Researcher: This site on a Bacillales DNA methyltransferase mixes exposed hydrophobic side chains with charged ones, largely on loops. How can an antibody Fv cover the greasy parts without stranding a charge away from water?

The target is: MDEELRESILGALEQVIDPELGIDIVNLGLVYDLDLDDSGKCTVTMTLTAMGCPLAGVIVDQVQTALRDLPEVKETEVNIVWNPPWSKDRLSRYAKIALGIS

The starting Fv is: VH: QVQLVQSGAEVKKPGASVKVSCKASGYTFESYRIHWVRQAPGQGLEWMGRIILVIGVAKYAPRLQDRVTMTRDTSTSTVYMELSSLRSEDTAVYYCARDEDDGPALAYWGQGTTVTVSS VL: DVVMTQSPLSLPVTLGQPASISCKSSQSLLASSGTNLLNWFQQRPGQSPRRLIYEASKRDSGVPDRFSGSGSGTDFTLKISRVEAEDVGVYYCMQDATTIITFGQGTRLEIK

Computed backbone of the complex, before any changes:
């Protein structure tokens, strides 16, 4: 996947808002990896800030919706992982300010 | 095994504050949310709010958001709920509860803390 | 806030007979994922609440199979196929389909 396409995918994922925190999943540092294969299947490897979130399925649906309009992406798979554990060090500067975290 | 052990019963006067603790054990403390739910005598359950422990960010029930604060101390694996400007209608049993890995909210419950507000 | 309405509020039942509790929500609890975010809790006298059912129909670990949940959208039902003495208590529905959790008023189940 070239850098321009990666940036397009990340830009689309900024539309996906974590309903618990009100911040997009990219600025929260929830996206661990992006892969796009030759068939146009995009695999988004990501985590959540807490286990047992009942709204995880909503986030997965938003990721699929956000990538649907990208012509290079024919199919999206979302992979929720718990390792490595998410930590607040993954927050962007913007997200730290928005959440009031130093 | 998951355990949530709460602080002891409290008696308060109207206008005071109360801070209830919930000490967690048997799991990775920061990986989950902790909720607080209260129950007035002879009445139903009322959700008060929850805190995401890894980041310390809370969401409160709109009825209580001006009087409730939830915090945590990761070094002691303890969550706190503080309710200010107490009224007689705040007399209740206060529970902390944790989500489950693969299930939704409120899978594990503390034993409850009785708070009595009387003049 | 999502309003959860239970009926009946008091449910006297003869031992060994079935029991049924209705829960209605003021808005759909069907998430875009296709999951109904509705839960059932049991509170026995003097005890903390215990989760019985999650995602409308999934039985929690250790819950007897005489308990079953059904429904979708705004209408949900908890059924006990044969009531036992240990089932005495108050039953609550709860939604976690929004970031603000709400409970029904409770249904008191008693043996008559």

Modeller: Every structure and outcome here is computed, not measured. Numbering is sequential along each chain, and "heavy" or "light" marks the binder's residues.

Researcher: The first trial puts leucine in place of heavy Ile52, which touches target Leu21, and valine in place of light Asp96, against target Pro54. How does binding compare with the start?

Modeller: It is predicted to be better, making this the running best. Heavy Leu52 adds target Thr49, and light Val96 keeps the proline contact. Hydrophobic packing may outweigh two hydrogen bonds lost elsewhere, but neither substitution can be singled out.

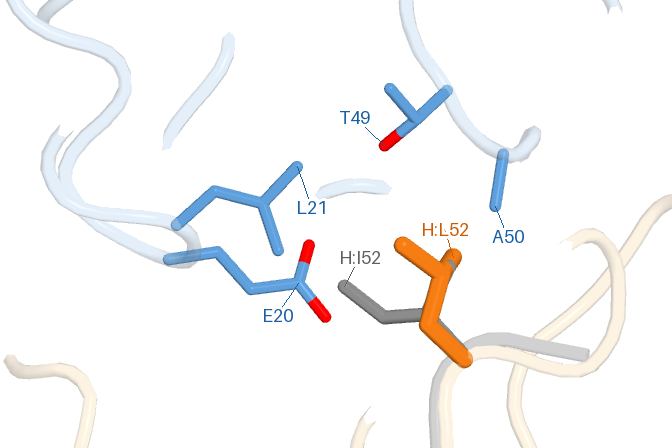
Leucine (orange) in place of heavy Ile52 (gray), with target Leu21 and Thr49 (blue). Each close-up shows one of several predicted models, with close polar atoms joined by dashes; the description keeps to bonds found in a majority of the models.

Researcher: Next comes leucine in place of heavy Val54, against target Trp86, with glutamate in place of light Ser32, which hydrogen-bonds to target Asp61. Stronger or weaker?

Modeller: Far weaker, by prediction, so both are dropped. No reliable pose emerges, leaving repulsion between the glutamate and target Asp61 only a guess.

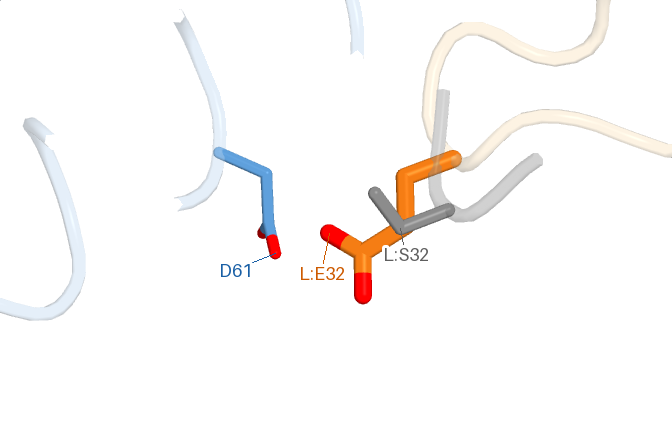
Glutamate in place of light Ser32, with target Asp61.

Researcher: Take leucine in place of heavy Val57, which rests on target Leu21, and tyrosine in place of light Ile101, which lacks a steady contact. Is this the better binder?

Modeller: Yes, predicted better, and both carry forward. Heavy Leu57 grazes target Leu21 and Leu99, light Tyr101 brushes target Pro54, and light Ser33 meets target Gly57. These modest contacts hardly explain the gain.

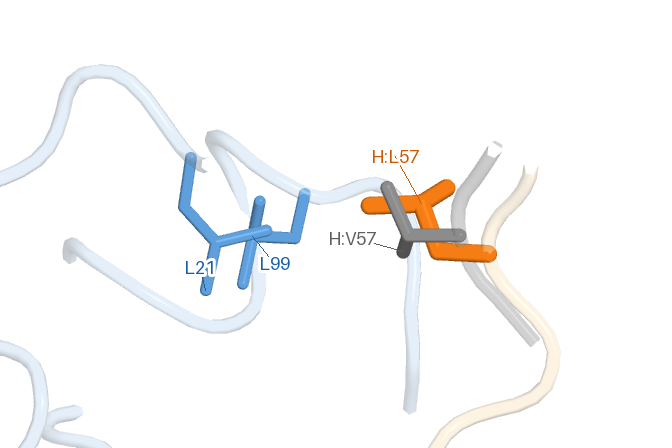
Leucine in place of heavy Val57, with target Leu21 and Leu99.

Researcher: Evaluate isoleucine in place of heavy Leu52, which contacts target Leu21 and Thr49.

Modeller: Computed affinity shows no discernible change, so leucine stays. Isoleucine keeps only target Leu21, suggesting the threonine contact is dispensable.

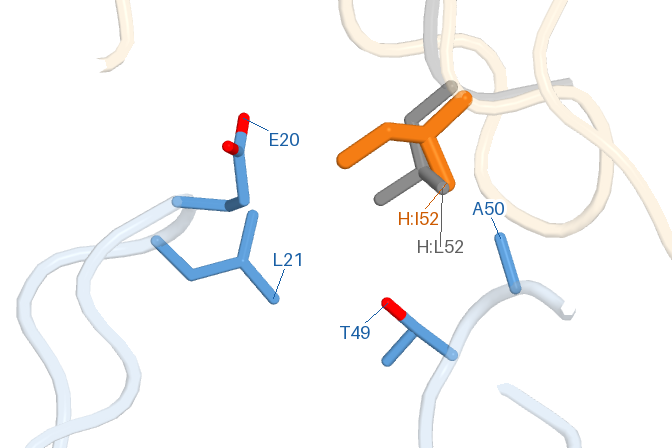
Isoleucine in place of heavy Leu52, with target Leu21 and Thr49.

Researcher: Would valine in place of heavy Leu57, which skims target Leu21 and Leu99, destabilise the complex?

Modeller: No, predicted stability is about the same, and leucine remains. Valine settles on target Leu21. Since this reversal costs little, light Tyr101 probably supplies the earlier gain.

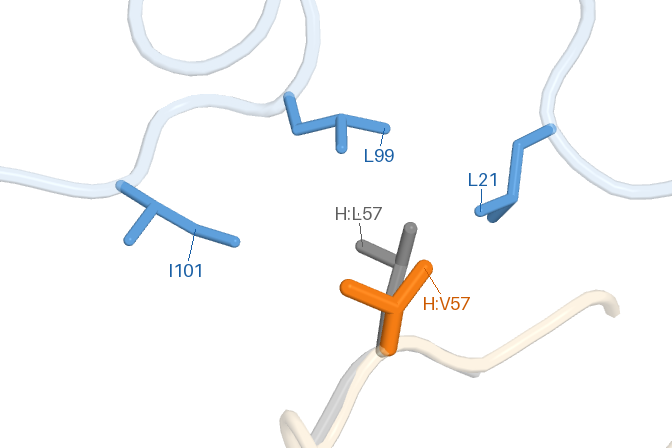
Valine in place of heavy Leu57, with target Leu21 and Leu99.

Researcher: And isoleucine in place of that loosely touching heavy Leu57: is the effect positive, negative or null?

Modeller: Positive for predicted affinity, giving a new running best. Heavy Ile57 sits against target Leu99, while heavy Ile55 gains target Leu21 and Lys88. Isoleucine may fit by combining valine's branching with longer reach.

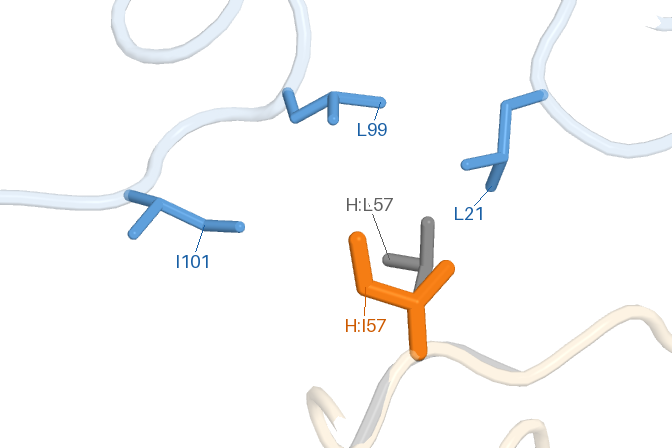
Isoleucine in place of heavy Leu57, with target Leu21 and Leu99.

Researcher: Consider tryptophan in place of heavy Ile55, which nestles among target Leu21, Trp86, Lys88 and Ile101. How does it compare with the running best?

Modeller: It is predicted to bind far worse and is discarded. The ring reaches target Leu28, Leu91 and Leu99 and hydrogen-bonds to target Thr49's backbone, but heavy Leu52 and Pro104 lose contacts. Its bulk probably unseats the neighbouring loops.

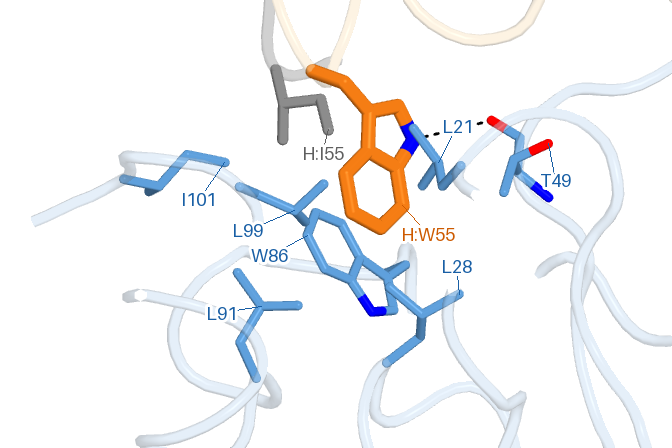
Tryptophan in place of heavy Ile55, with target Leu21, Thr49 and Trp86.

Researcher: Now isoleucine in place of heavy Leu52, on target Leu21 and Thr49, comes with methionine in place of light Val96, on target Pro54. Stronger or weaker?

Modeller: Neither; modelled binding is about equal, and the running best stands. Methionine keeps the proline contact, and heavy Val54 takes over target Thr49, perhaps offsetting lost packing.

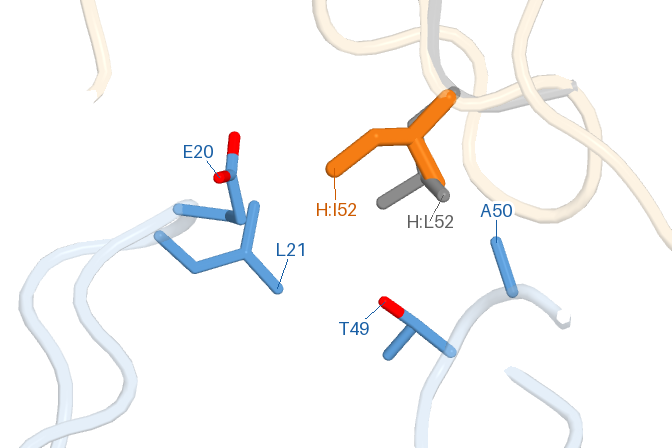
Isoleucine in place of heavy Leu52, with target Leu21 and Thr49.

Researcher: Is the binder better with valine in place of heavy Ile57, against target Leu99, and phenylalanine in place of light Val96, against target Pro54?

Modeller: No, predicted far worse, so neither is kept. Valine shifts to target Leu21 and phenylalanine still meets the proline, but heavy Pro104 loses target Cys53 and light Ser33 loses target Gly57. Crowding by the ring may compound the loss of isoleucine.

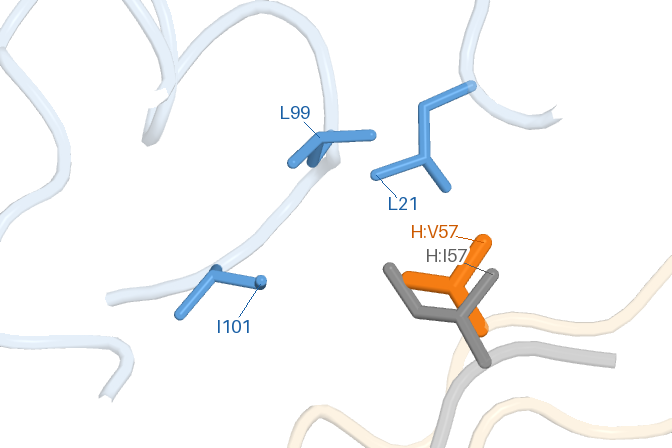
Valine in place of heavy Ile57, with target Leu21 and Leu99.

Researcher: Evaluate asparagine in place of heavy Ser31, whose backbone hydrogen-bonds to that of target Met51, plus aspartate in place of heavy Arg33, which forms a salt bridge with target Glu20 and touches target Ala50.

Modeller: Predicted affinity falls steeply, and the pair is dropped. The binder has no dependable placement. Charge reversal is a plausible cause, though this trial cannot separate the substitutions.

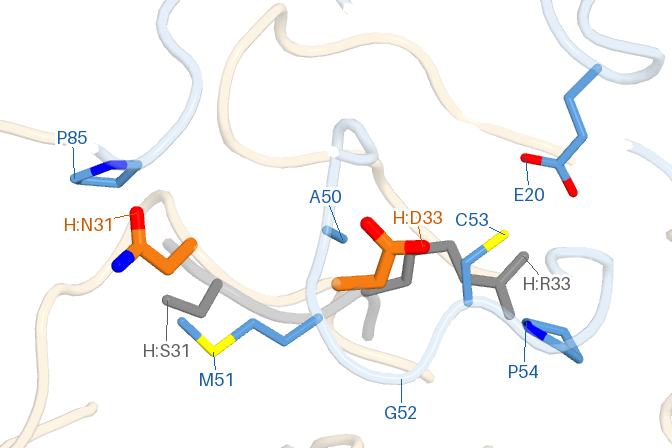
Asparagine in place of heavy Ser31 and aspartate in place of heavy Arg33, with target Glu20 and Met51.

Researcher: Would glutamate in place of heavy Ile55, amid target Leu21, Trp86, Lys88 and Ile101, destabilise the complex?

Modeller: Yes, severely, according to the prediction, so isoleucine stays. The pose is uncertain, but burying a carboxylate among hydrophobic groups probably costs more than the lysine could repay.

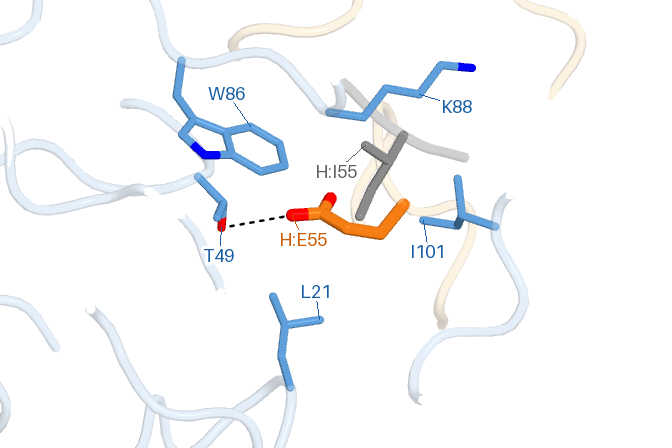
Glutamate in place of heavy Ile55, with target Leu21, Trp86 and Lys88.

Researcher: Take glutamine in place of heavy Arg33, the partner of target Glu20, and lysine in place of light Ser33, against target Gly57. Positive, negative or null?

Modeller: Strongly negative for computed affinity; neither carries forward. Lysine reaches target Asp61, while glutamine touches only target Ala50. The missing salt bridge may be responsible, though lysine could contribute.

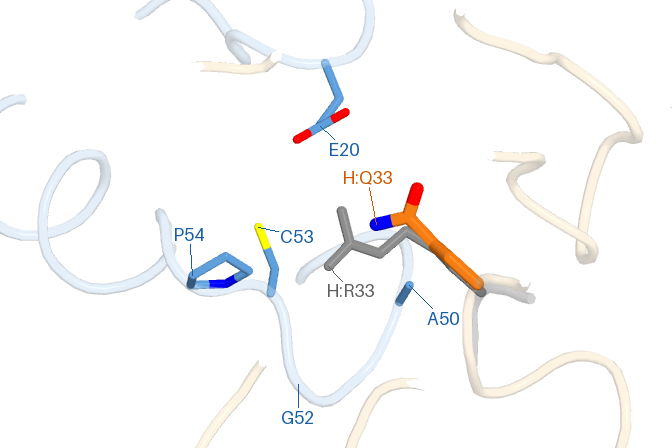
Glutamine in place of heavy Arg33, with target Glu20 and Ala50.

Researcher: With aspartate in place of light Val96, which lies on target Pro54, how does binding compare?

Modeller: It is predicted to be comparable, and valine stays. Aspartate still touches the proline, while heavy Arg33 and Arg50 gain hydrogen bonds to the target's backbone. This position apparently need not be hydrophobic.

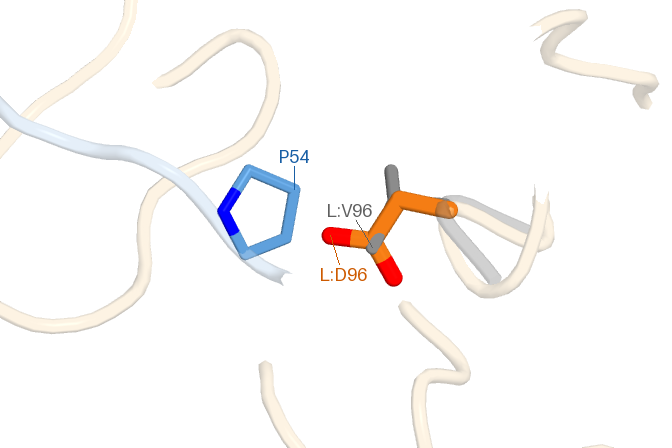
Aspartate in place of light Val96, with target Pro54.

Researcher: Is binding stronger or weaker with glutamate in place of heavy Arg33, which contacts target Glu20 and Ala50?

Modeller: Far weaker, as modelled, so it is rejected. Glutamate keeps the alanine contact but lies close to target Glu20, probably turning attraction into repulsion.

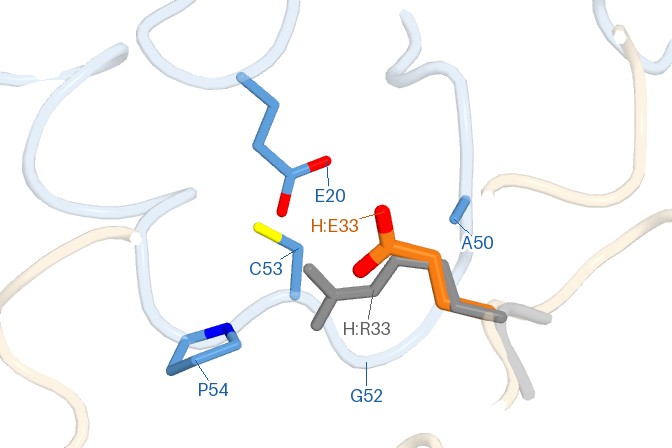
Glutamate in place of heavy Arg33, with target Glu20 and Ala50.

Researcher: Does aspartate alone in place of heavy Arg33, with its bridge to target Glu20, make a better binder?

Modeller: No, predicted far worse, and arginine remains. No trustworthy pose results. Every replacement tried here removes the positive charge, which likely explains their shared outcome.

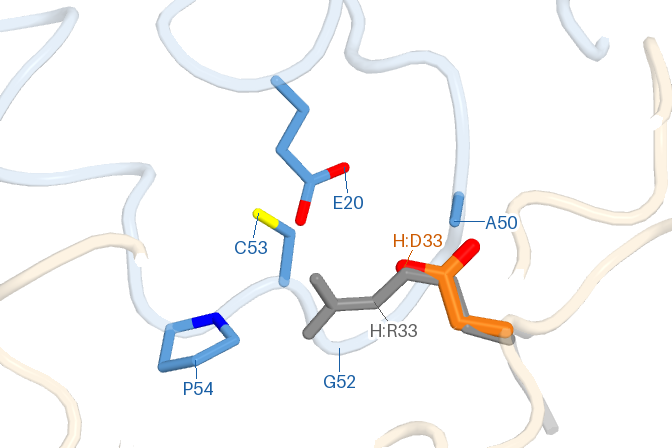
Aspartate in place of heavy Arg33, with target Glu20 and Ala50.

Researcher: Which design is best overall?

Modeller: The one with heavy Leu52 and Ile57 and light Val96 and Tyr101. It is predicted to bind far better than the start, with a confidently modelled interface.

Its sequence is: VH: QVQLVQSGAEVKKPGASVKVSCKASGYTFESYRIHWVRQAPGQGLEWMGRILLVIGIAKYAPRLQDRVTMTRDTSTSTVYMELSSLRSEDTAVYYCARDEDDGPALAYWGQGTTVTVSS VL: DVVMTQSPLSLPVTLGQPASISCKSSQSLLASSGTNLLNWFQQRPGQSPRRLIYEASKRDSGVPDRFSGSGSGTDFTLKISRVEAEDVGVYYCMQVATTIYTFGQGTRLEIK

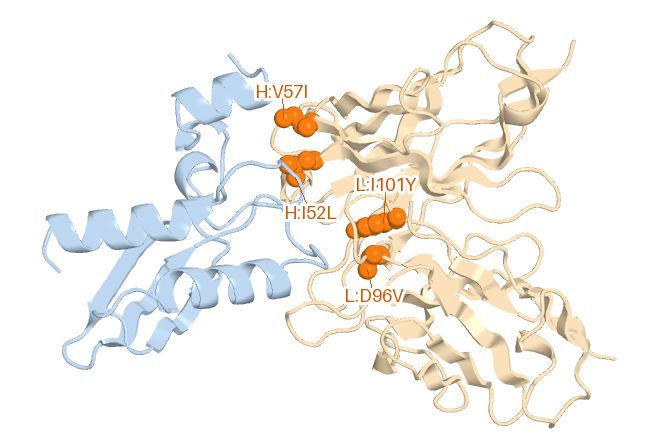
The final complex, with the target pale blue, the binder pale orange and side chains that differ from the start as orange spheres.

Researcher: What does this target want from a binder?

Modeller: The predictions favour arginine at heavy position 33, joining heavy Arg50 against target Glu20, and isoleucines at heavy 55 and 57 on the hydrophobic patch around target Leu21, Trp86 and Leu99. Tyrosine probably helps at light 101. Around these, heavy Ser31, Tyr32 and Pro104 cover the target's Met51 to Pro54 loop, and light Ser32 hydrogen-bonds to target Asp61.

Heavy 52 accepts leucine or isoleucine, and light 96 tolerates valine, methionine or aspartate. The predictions argue against acids at heavy 33 and against tryptophan or glutamate at heavy 55. Glutamate at light 32 and phenylalanine at light 96 are also suspect, though each appears only alongside another substitution.